User: The target is a metallo-beta-lactamase domain-containing protein from Penicillium: MEPRVHPFFEPKTCSWQYVVACPERKEAAIIDPVLDYDPGGFIITTESADELIECALKNGYTVTMLLETHVHGDHLSAAYYIQQTLWSRGQPHAQICIGENVRVVQSHFAQKYQIPRQEIDNAFDHLFQPDEVFNIGDVTSTALHLPGHTPDHGGYKIGHNIFTGDSMFNPDVGSGRCDFPGGNAQELFRSMKRLLAFPPEMRLYTGHDYPPSDEYTARDPLPYVTVGEQEKKNKHI

The starting binder is a nanobody, numbered sequentially along its chain: EVQLVESGGGLVQAGESLRLSCAASGSISGALLVGWYRQPPGKQREGVAAIVGKDLTYYAESVKGRFAISKANAKNTVYLQMNSLRPEDTAVYYCKVFIRHDEYWGQGTQVTVSS

Folding the sequences together gives this model.
């Protein structure tokens, strides 16, 4: 069963968010949802997260999972907000999930990014083991461990689609950074090689895109390229 | 609709402590933000402390280490413990709750810190 993928670009953080559904069962996951929060001004903006909710409701999806590729350094997650909002509208309590290596990064991220350890410990309903198999409705899925950008970094293989987070960007952007505490360039290279070993027709959905904005080279944000396209255009990874 | 009522303000001397309470008329469980803001005399309202999402706390630099925000969901109450108060902490203090797409404010409680 091939999933239906609804990509949503959040322009303030240049982040890609995804609603991924089993068409037969109308069950969905939401991947890496963004909560726009300005801690300097104590201001919350929910418009981007609300678009994901409306996509699910308009399509009749039951959101069963909220999937994080990693603990994000550049924005807060909207997973809790979406869980609570859908639950208040009568949906089941969606599971907030991340890879089990989130505990390795707690001291590094809490110190550098001001993310309290208690919030990390309390934020997740399920921690995936590397290569753990799970389902979105009838769509068989795998939680990938793709370290390098951060030690907790993972991805999700859902049908013929791989959600890579910040491990691999579009060819004209390159790869995620690994100069943060706990980042590792050698691990990132191994994770990217693992991604390129998948069949060439598979789609690599990225976590960020930074398209040029000047008049003569501008392009819209792009959510994916195939493995084959990455190999041809980005062979220096 | 949620109504918020602040209490615990008053006149204190520099170095003393106060605990502000914000009682909500309905459930604050699942609130995206609960927070305290203040408006010093002649100035714009500014953020003091907030709990965002489940347990993520933020503080203004001027109050870090002196103030502590907490919530008791079972009591529908948000607290601000204010220690080592200074004259510059003098302000009207407001409670805010953002829940279910709506933002609710209290009417404020005066805190005056004399030297």
């Amino acid at each position: 069963m091939e999933p239906r993928v609804h990509p949503f670009f959040e322009p303030k953080t240049c982040s890609w968010q995804y609603v991924v559904a089993c068409p037969e069962r109308k069950e969905a996951a939401i991947i890496d949802p963004v909560l726009d929060y300005d801690p300097g001004g104590f201001i919350i903006t929910t418009e981007s997260a609300d678009e994901l909710i409306e996509c699910a409701l308009k399509n009749g999806y039951t959101v069963t999972m909220l999937l994080e590729t990693h603990v994000h350094g550049d924005h807060l997650s909207a997973a809790y907000y979406i869980q609570q909002t859908l639950w208040s509208r009568g949906q089941p309590h969606a599971q907030i999930c991340i890879g089990e290596n989130v505990r390795v990064v707690q001291s590094h991220f809490a110190q550098k990014y001001q993310i309290p350890r208690q919030e990390i410990d309390n934020a997740f309903d399920h921690l995936f083991q590397p290569d753990e198999v799970f389902n979105i409705g009838d769509v068989t899925s795998t939680a990938l461990h793709l370290p390098g950008h951060t030690p907790d970094h993972g991805g999700y293989k859902i049908g013929h689609n791989i959600f890579t987070g910040d491990s691999m960007f579009n060819p004209d952007v390159g790869s995620g950074r690994c100069d943060f505490p706990g980042g590792n360039a050698q691990e990132l290279f191994r994770s990217m090689k693992r991604l390129l070993a998948f069949p060439p027709e598979m789609r690599l959905y990225t976590g960020h895109d930074y398209p040029p904005s000047d008049e003569y080279t501008a392009r819209d944000p792009l959510p994916y390229v195939t493995v084959g396209e990455q190999e041809k255009k980005n062979k220096h990874i | 609709e949620v109504q918020l009522v602040e209490s615990g303000g008053g006149l204190v001397q520099a170095g003393e402590s106060l605990r502000l309470s914000c009682a909500a008329s309905g459930s604050i469980s699942g609130a995206l933000l609960v927070g305290w803001y203040r408006q010093p005399p002649g100035k714009q309202r500014e953020g003091v402390a907030a709990i965002v999402g489940k347990d993520l706390t933020y503080y203004a630099e001027s109050v870090k280490g002196r103030f502590a925000i907490s919530k008791a969901n079972a009591k529908n109450t948000v607290y601000l413990q204010m220690n080592s108060l200074r004259p510059e902490d003098t302000a009207v203090y407001y409670c805010k709750v953002f829940i279910r797409h709506d933002e609710y404010w209290g009417q404020g409680t005066q805190v005056t810190v004399s030297s």

All structures and binding effects here are computed rather than measured.

Is predicted binding lower or higher after D55I?

Reply: Neither; it is predicted to be essentially the same. Binder D55 hydrogen-bonds to target N122, whereas I55 rests against target F109 and I115. Trading a polar contact for hydrophobic ones seems to come out even, so D55 stays.

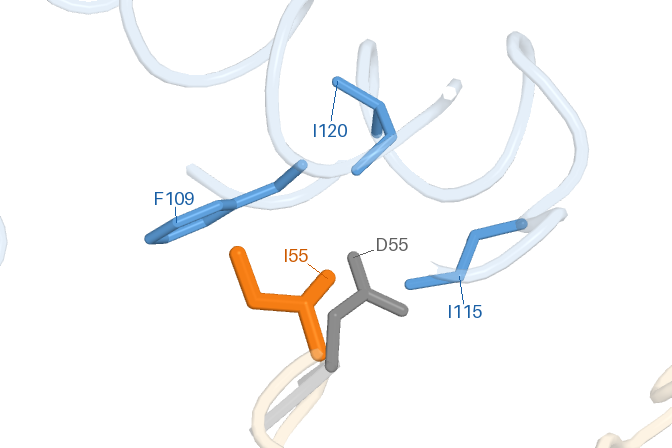
D55I near target F109, I115 and I120, with the old binder overlaid on the new pose, the old side chain gray, the new one orange and target residues blue. These views use one predicted model apiece and draw its polar contacts as dashes; some don't hold up in repeat predictions, and the text doesn't count them.

User: Is the T57S mutant expected to bind more tightly than the starting design?

Reply: No, about as tightly in the model. Binder T57 has no steady target contact, and S57 only grazes target E119, so the missing methyl group probably has little to do. T57 stays.

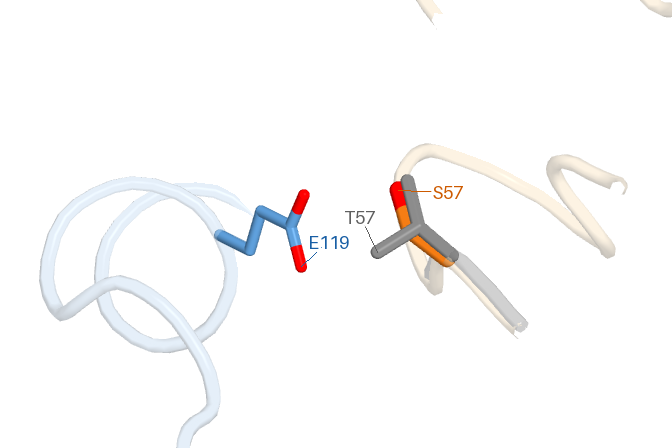
T57S beside target E119.

User: Is L33I/F98I a better binder?

Reply: No, it is predicted to be poorer. Binder L33 and F98 both lie against target I44, and F98 also meets target T46. The mutant cannot be placed confidently, so its contacts are unknown. Isoleucine keeps both positions hydrophobic, which suggests that shape matters at one or both. The pair is dropped.

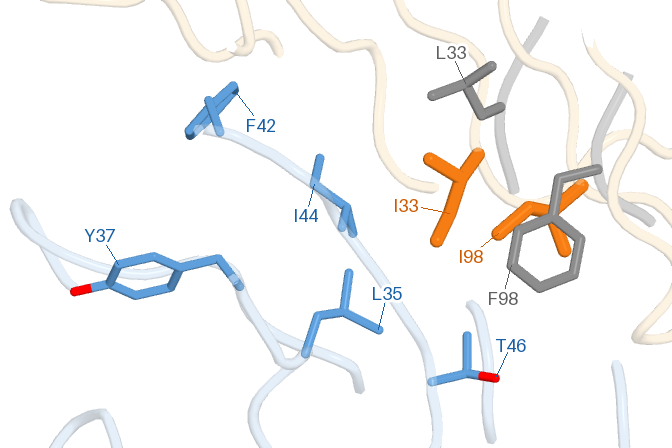
L33I/F98I near target F42, I44 and T46.

User: Should L33N/L56W/Y58V/Y59S be considered a gain-of-binding mutant?

Reply: No, it is predicted to lose binding and is set aside. Binder L33 originally contacts target I44, binder L56 meets target E119, and binder Y58 lies against target Y37 and F42, while binder Y59 hardly participates. No reliable pose emerges for the mutant. Removing hydrophobic surface at 33 and 58 may be costly, but the mutations cannot be separated.

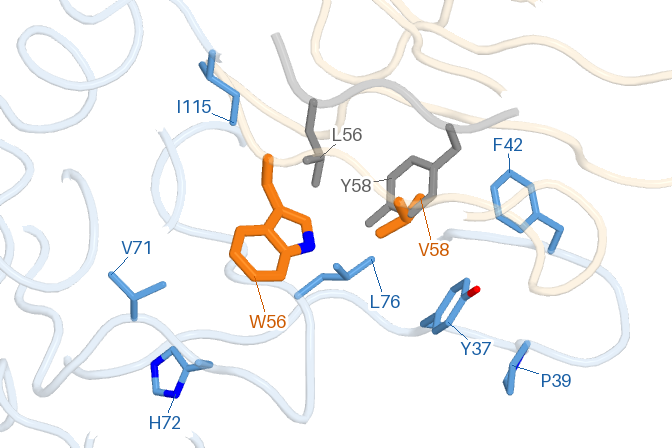
L56W and Y58V among target Y37, F42, L76 and I115.

User: Is L32R/Y58K likely to hurt the interaction?

Reply: Yes, it is predicted to hurt. Binder L32 sits against target L35, I44 and Y81, and binder Y58 against target Y37 and F42. Positive charges probably suit these largely hydrophobic patches poorly, though the new pose is too uncertain to confirm it. The starting design remains the best design so far.

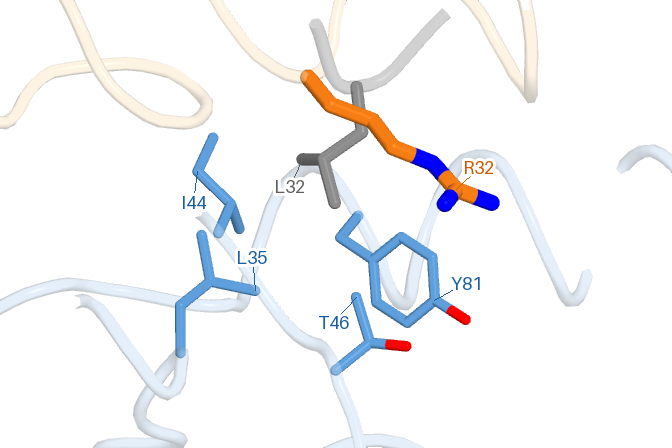
L32R near target L35, I44 and Y81.

User: Is binding lower or higher after K54W/L56R?

Reply: Predicted binding is far higher. Binder K54 contacts target Y80 and N122, hydrogen-bonding to the latter's backbone; W54 instead settles against target F109, Y113 and I115, a patch suited to a large aromatic ring. Binder L56 touches target E119, whereas R56 hydrogen-bonds to the backbone of target D74.

The pose shifts too: binder S27 and S29 gain hydrogen bonds to target E119, and binder L32 leaves its former partners. Neither mutation can take sole credit, and both carry forward in the best design so far.

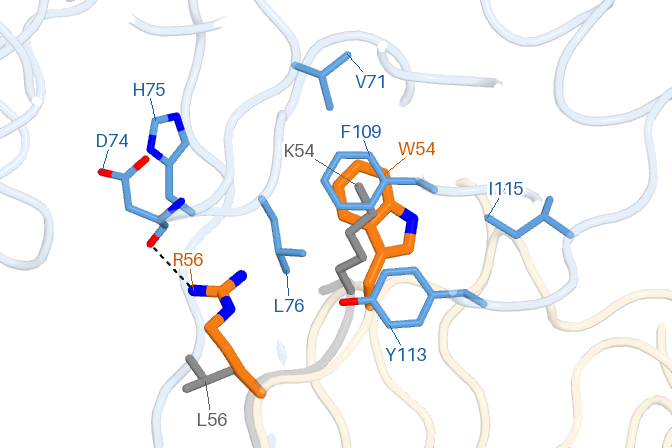
K54W/L56R near target D74, F109, Y113 and I115, with the old binder overlaid on the new pose.

User: Does adding V52Y make it bind more tightly?

Reply: No, far less tightly in the prediction. Binder V52 fits against target Y37 and L76. Y52 leaves L76, spreads over target Y37, P39, F42 and I44, and hydrogen-bonds to the backbones of target D38 and I43. These added contacts do not explain the loss; the ring may simply be too bulky here. V52 stays.

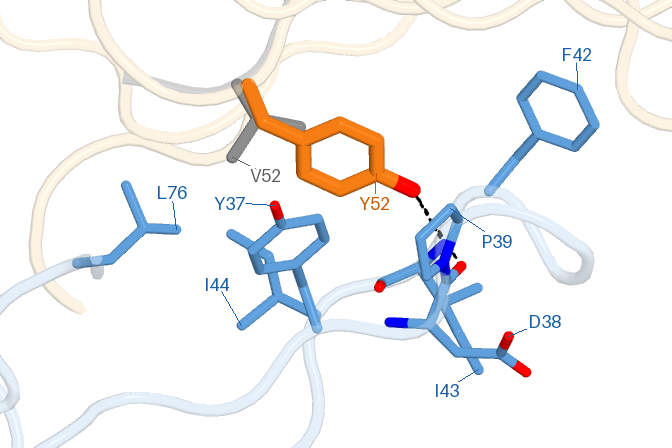
V52Y among target Y37, D38, F42, I43 and L76.

User: Is G30N/H101K a better binder than the best design so far?

Reply: No, they are predicted to be on par. Binder residue 30 only brushes target E119 either way, and binder K101 contacts target Y81 and Q84 just as H101 does. The pair is not adopted.

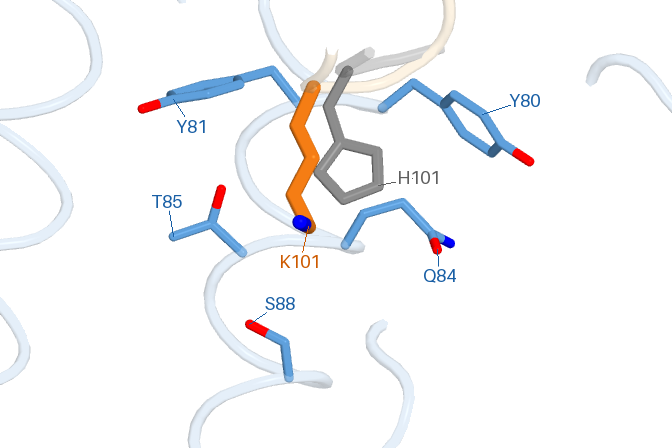
H101K beside target Y81 and Q84.

User: Does L32V/Y59R count as a gain-of-binding mutant?

Reply: No, it loses predicted binding and is dropped. Binder L32 now touches target L76, and V32 keeps that contact while adding target L35 and I44. Binder residue 59 scarcely reaches target F42 in either form. The contacts leave this result unexplained.

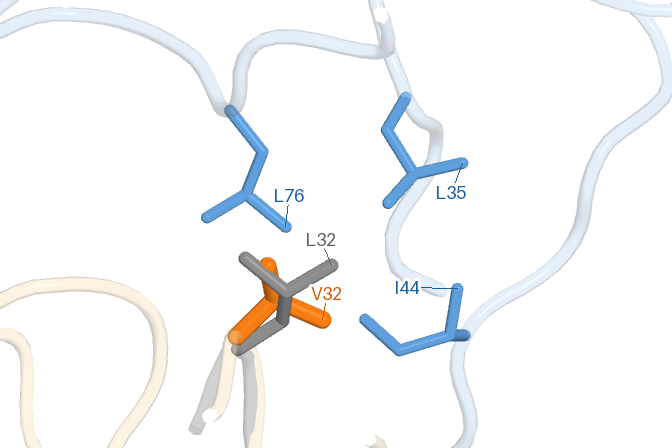
L32V near target L35, I44 and L76.

User: Is V52L/T57I/Y58H/H101K likely to hurt the interaction?

Reply: No, it is predicted to help. Binder L52 keeps valine's partners, target Y37 and L76, while binder I57 gives a previously idle position a hydrophobic contact with target Y113. Binder Y58 leans on target Y37; H58 also hydrogen-bonds to it and reaches target P39 and F42. Binder K101 keeps target Y81 but loses Q84.

The pose shifts, and binder S27 and S29 lose their hydrogen bonds to target E119. The new contacts at 57 and 58 are plausible contributors, but neither is isolated. All four mutations join the best design so far.

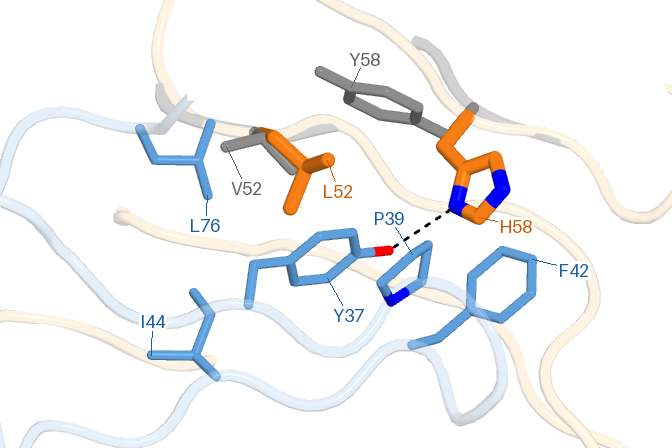
Y58H and V52L near target Y37, P39, F42 and L76, with the old binder overlaid on the new pose.

User: Is binding lower or higher after L32T/A50G/I57P/Y59H?

Reply: Lower, by prediction. Binder P57 loses isoleucine's contact with target Y113, and binder T32 exchanges target Y80 and Y81 for I44 and L76. Binder residues 50 and 59 still only skim target F42. Binder W54 also loses target V71, A123 and F124 while gaining I115, perhaps because proline or glycine alters its loop. None is kept.

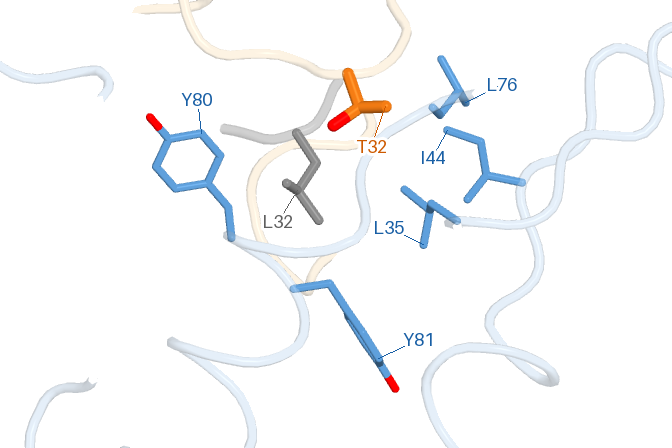
L32T among target L35, I44, L76, Y80 and Y81.

User: Does the I57V mutant bind more tightly than the best design so far?

Reply: No, it is expected to bind about as tightly. Binder V57 still reaches target Y113, so a smaller branched hydrophobic side chain appears sufficient. I57 stays.

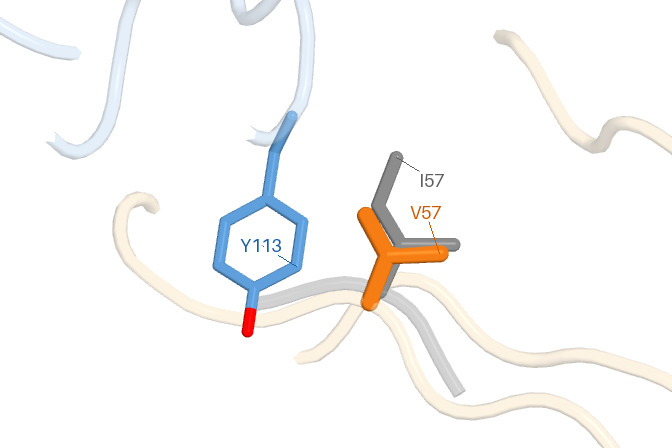
I57V beside target Y113.

User: Is the F98S mutant a better binder?

Reply: No, the model puts them on par. Binder F98 touches target I44, whereas S98 has no steady partner. Binder L32 picks up target I44, which may compensate, and the contacts of binder W54 rearrange. The ring seems dispensable in this setting, though F98 is retained.

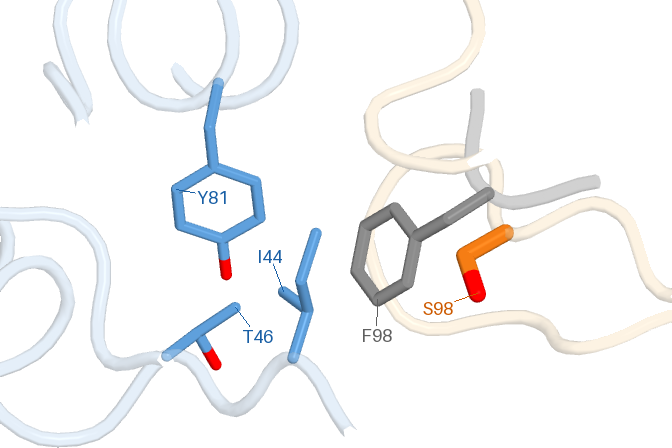
F98S near target I44, T46 and Y81.

User: Should R100Q be considered a gain-of-binding mutation?

Reply: Yes, it is predicted to gain binding. Binder Q100 keeps arginine's contact with target Q84 and adds a hydrogen bond to target T85. Binder K101 also forms a salt bridge with target D50, and binder L52 reaches target I44. The shorter, neutral amide probably fits this polar stretch of helix better. Q100 enters the best design so far.

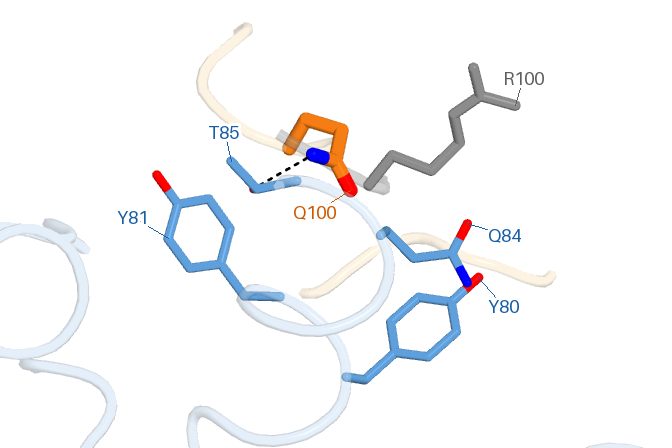
R100Q beside target Y81, Q84 and T85.

User: Is G53N/D55Q/R56I/Y59W likely to hurt the interaction?

Reply: Yes, it is predicted to hurt badly. Binder I56 keeps target L76, but its side chain cannot reproduce arginine's hydrogen bond to the backbone of target H72. Binder residues 54 and 55 both lose target F109. Two marginal positions gain partners: binder N53 hydrogen-bonds to the backbone of target S77, and binder W59 meets target Y113. The losses apparently outweigh these gains, and the mutant is dropped.

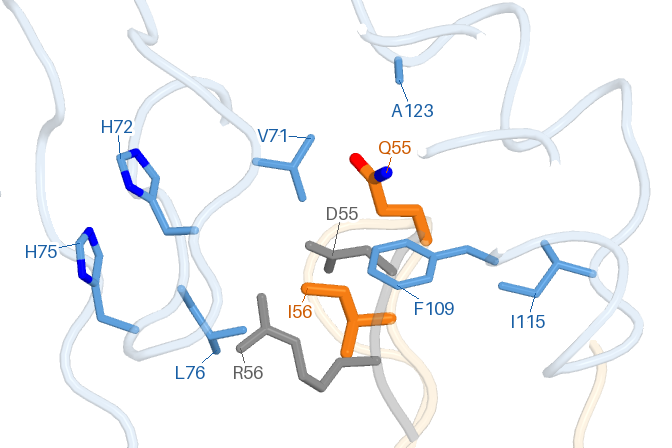
D55Q and R56I near target H72, L76, F109 and I115.

User: Is binding lower or higher after W54Y/R56I/H58N/F98V?

Reply: Computed binding is far lower. Binder Y54 keeps target A123 and F124 and hydrogen-bonds to target E68 and S77, but gives up tryptophan's contacts with target V71, Q106, F109 and E119. Binder I56 again lacks the bond to target H72. Binder N58 still hydrogen-bonds to target Y37 but loses P39, and binder V98 lets go of target I44 and T46. Smaller side chains may leave too much surface uncovered. None is kept.

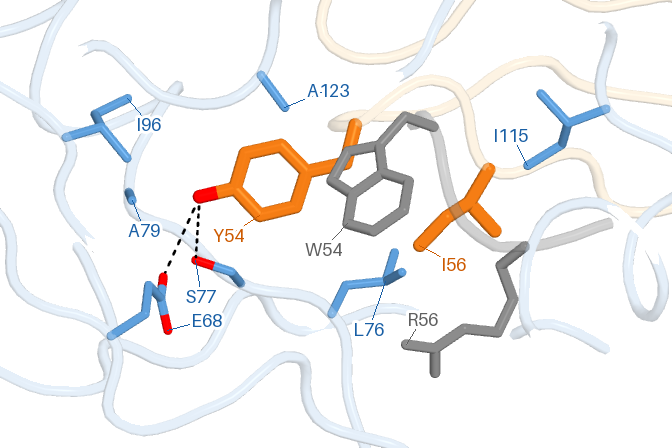
W54Y and R56I near target E68, L76, S77 and A123.

User: Does W54Y/D55F/R56Y/Y59W bind more tightly than the best design so far?

Reply: No, less tightly in the prediction. Binder Y54 again turns to target E68 and S77. Binder F55 keeps aspartate's partner, target F109, and adds V71, Q106 and I120, perhaps partly replacing the tryptophan. Binder W59 reaches target Y113. However, binder Y56 lacks the bond to target H72, and binder K71 and N73 lose their polar links to target E119. The mutant is set aside.

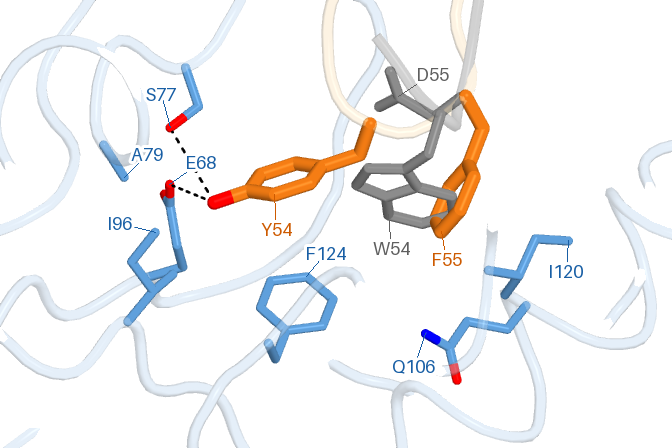
W54Y and D55F among target E68, S77, Q106, I120 and F124.

User: Which design is best overall?

Reply: The one carrying V52L/K54W/L56R/T57I/Y58H/R100Q/H101K, predicted to bind far better than the start, with a confidently modelled interface: EVQLVESGGGLVQAGESLRLSCAASGSISGALLVGWYRQPPGKQREGVAAILGWDRIHYAESVKGRFAISKANAKNTVYLQMNSLRPEDTAVYYCKVFIQKDEYWGQGTQVTVSS

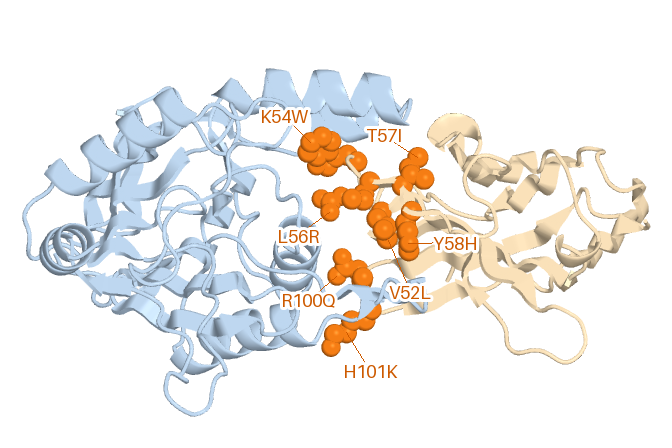
The final complex, with the target pale blue, the binder pale orange and side chains that differ from the start as orange spheres.

User: What does this target want from a binder?

Reply: The predictions favor an interface centered on binder CDR2. They favor tryptophan at 54, covering target V71, F109, A123 and F124, together with arginine at 56 to hydrogen-bond to the target backbone. Moderate aliphatic side chains suit 52, against target Y37 and L76, and 57, against target Y113. Histidine at 58 offers both ring packing and a hydrogen bond to target Y37.

Around that core, binder L32 contacts target L35 and Y81, binder L33 meets target I44, and the binder's own Y37 holds target F42. In CDR3, the predictions favor glutamine at 100 against target Q84 and T85, with binder K101 pairing with target D50.

They disfavor tyrosine at 52 and the combinations that replace binder L32, L33, W54 or R56, although those losses cannot be assigned to single mutations. Extra contacts alone do not ensure better predicted binding, especially when they displace existing ones.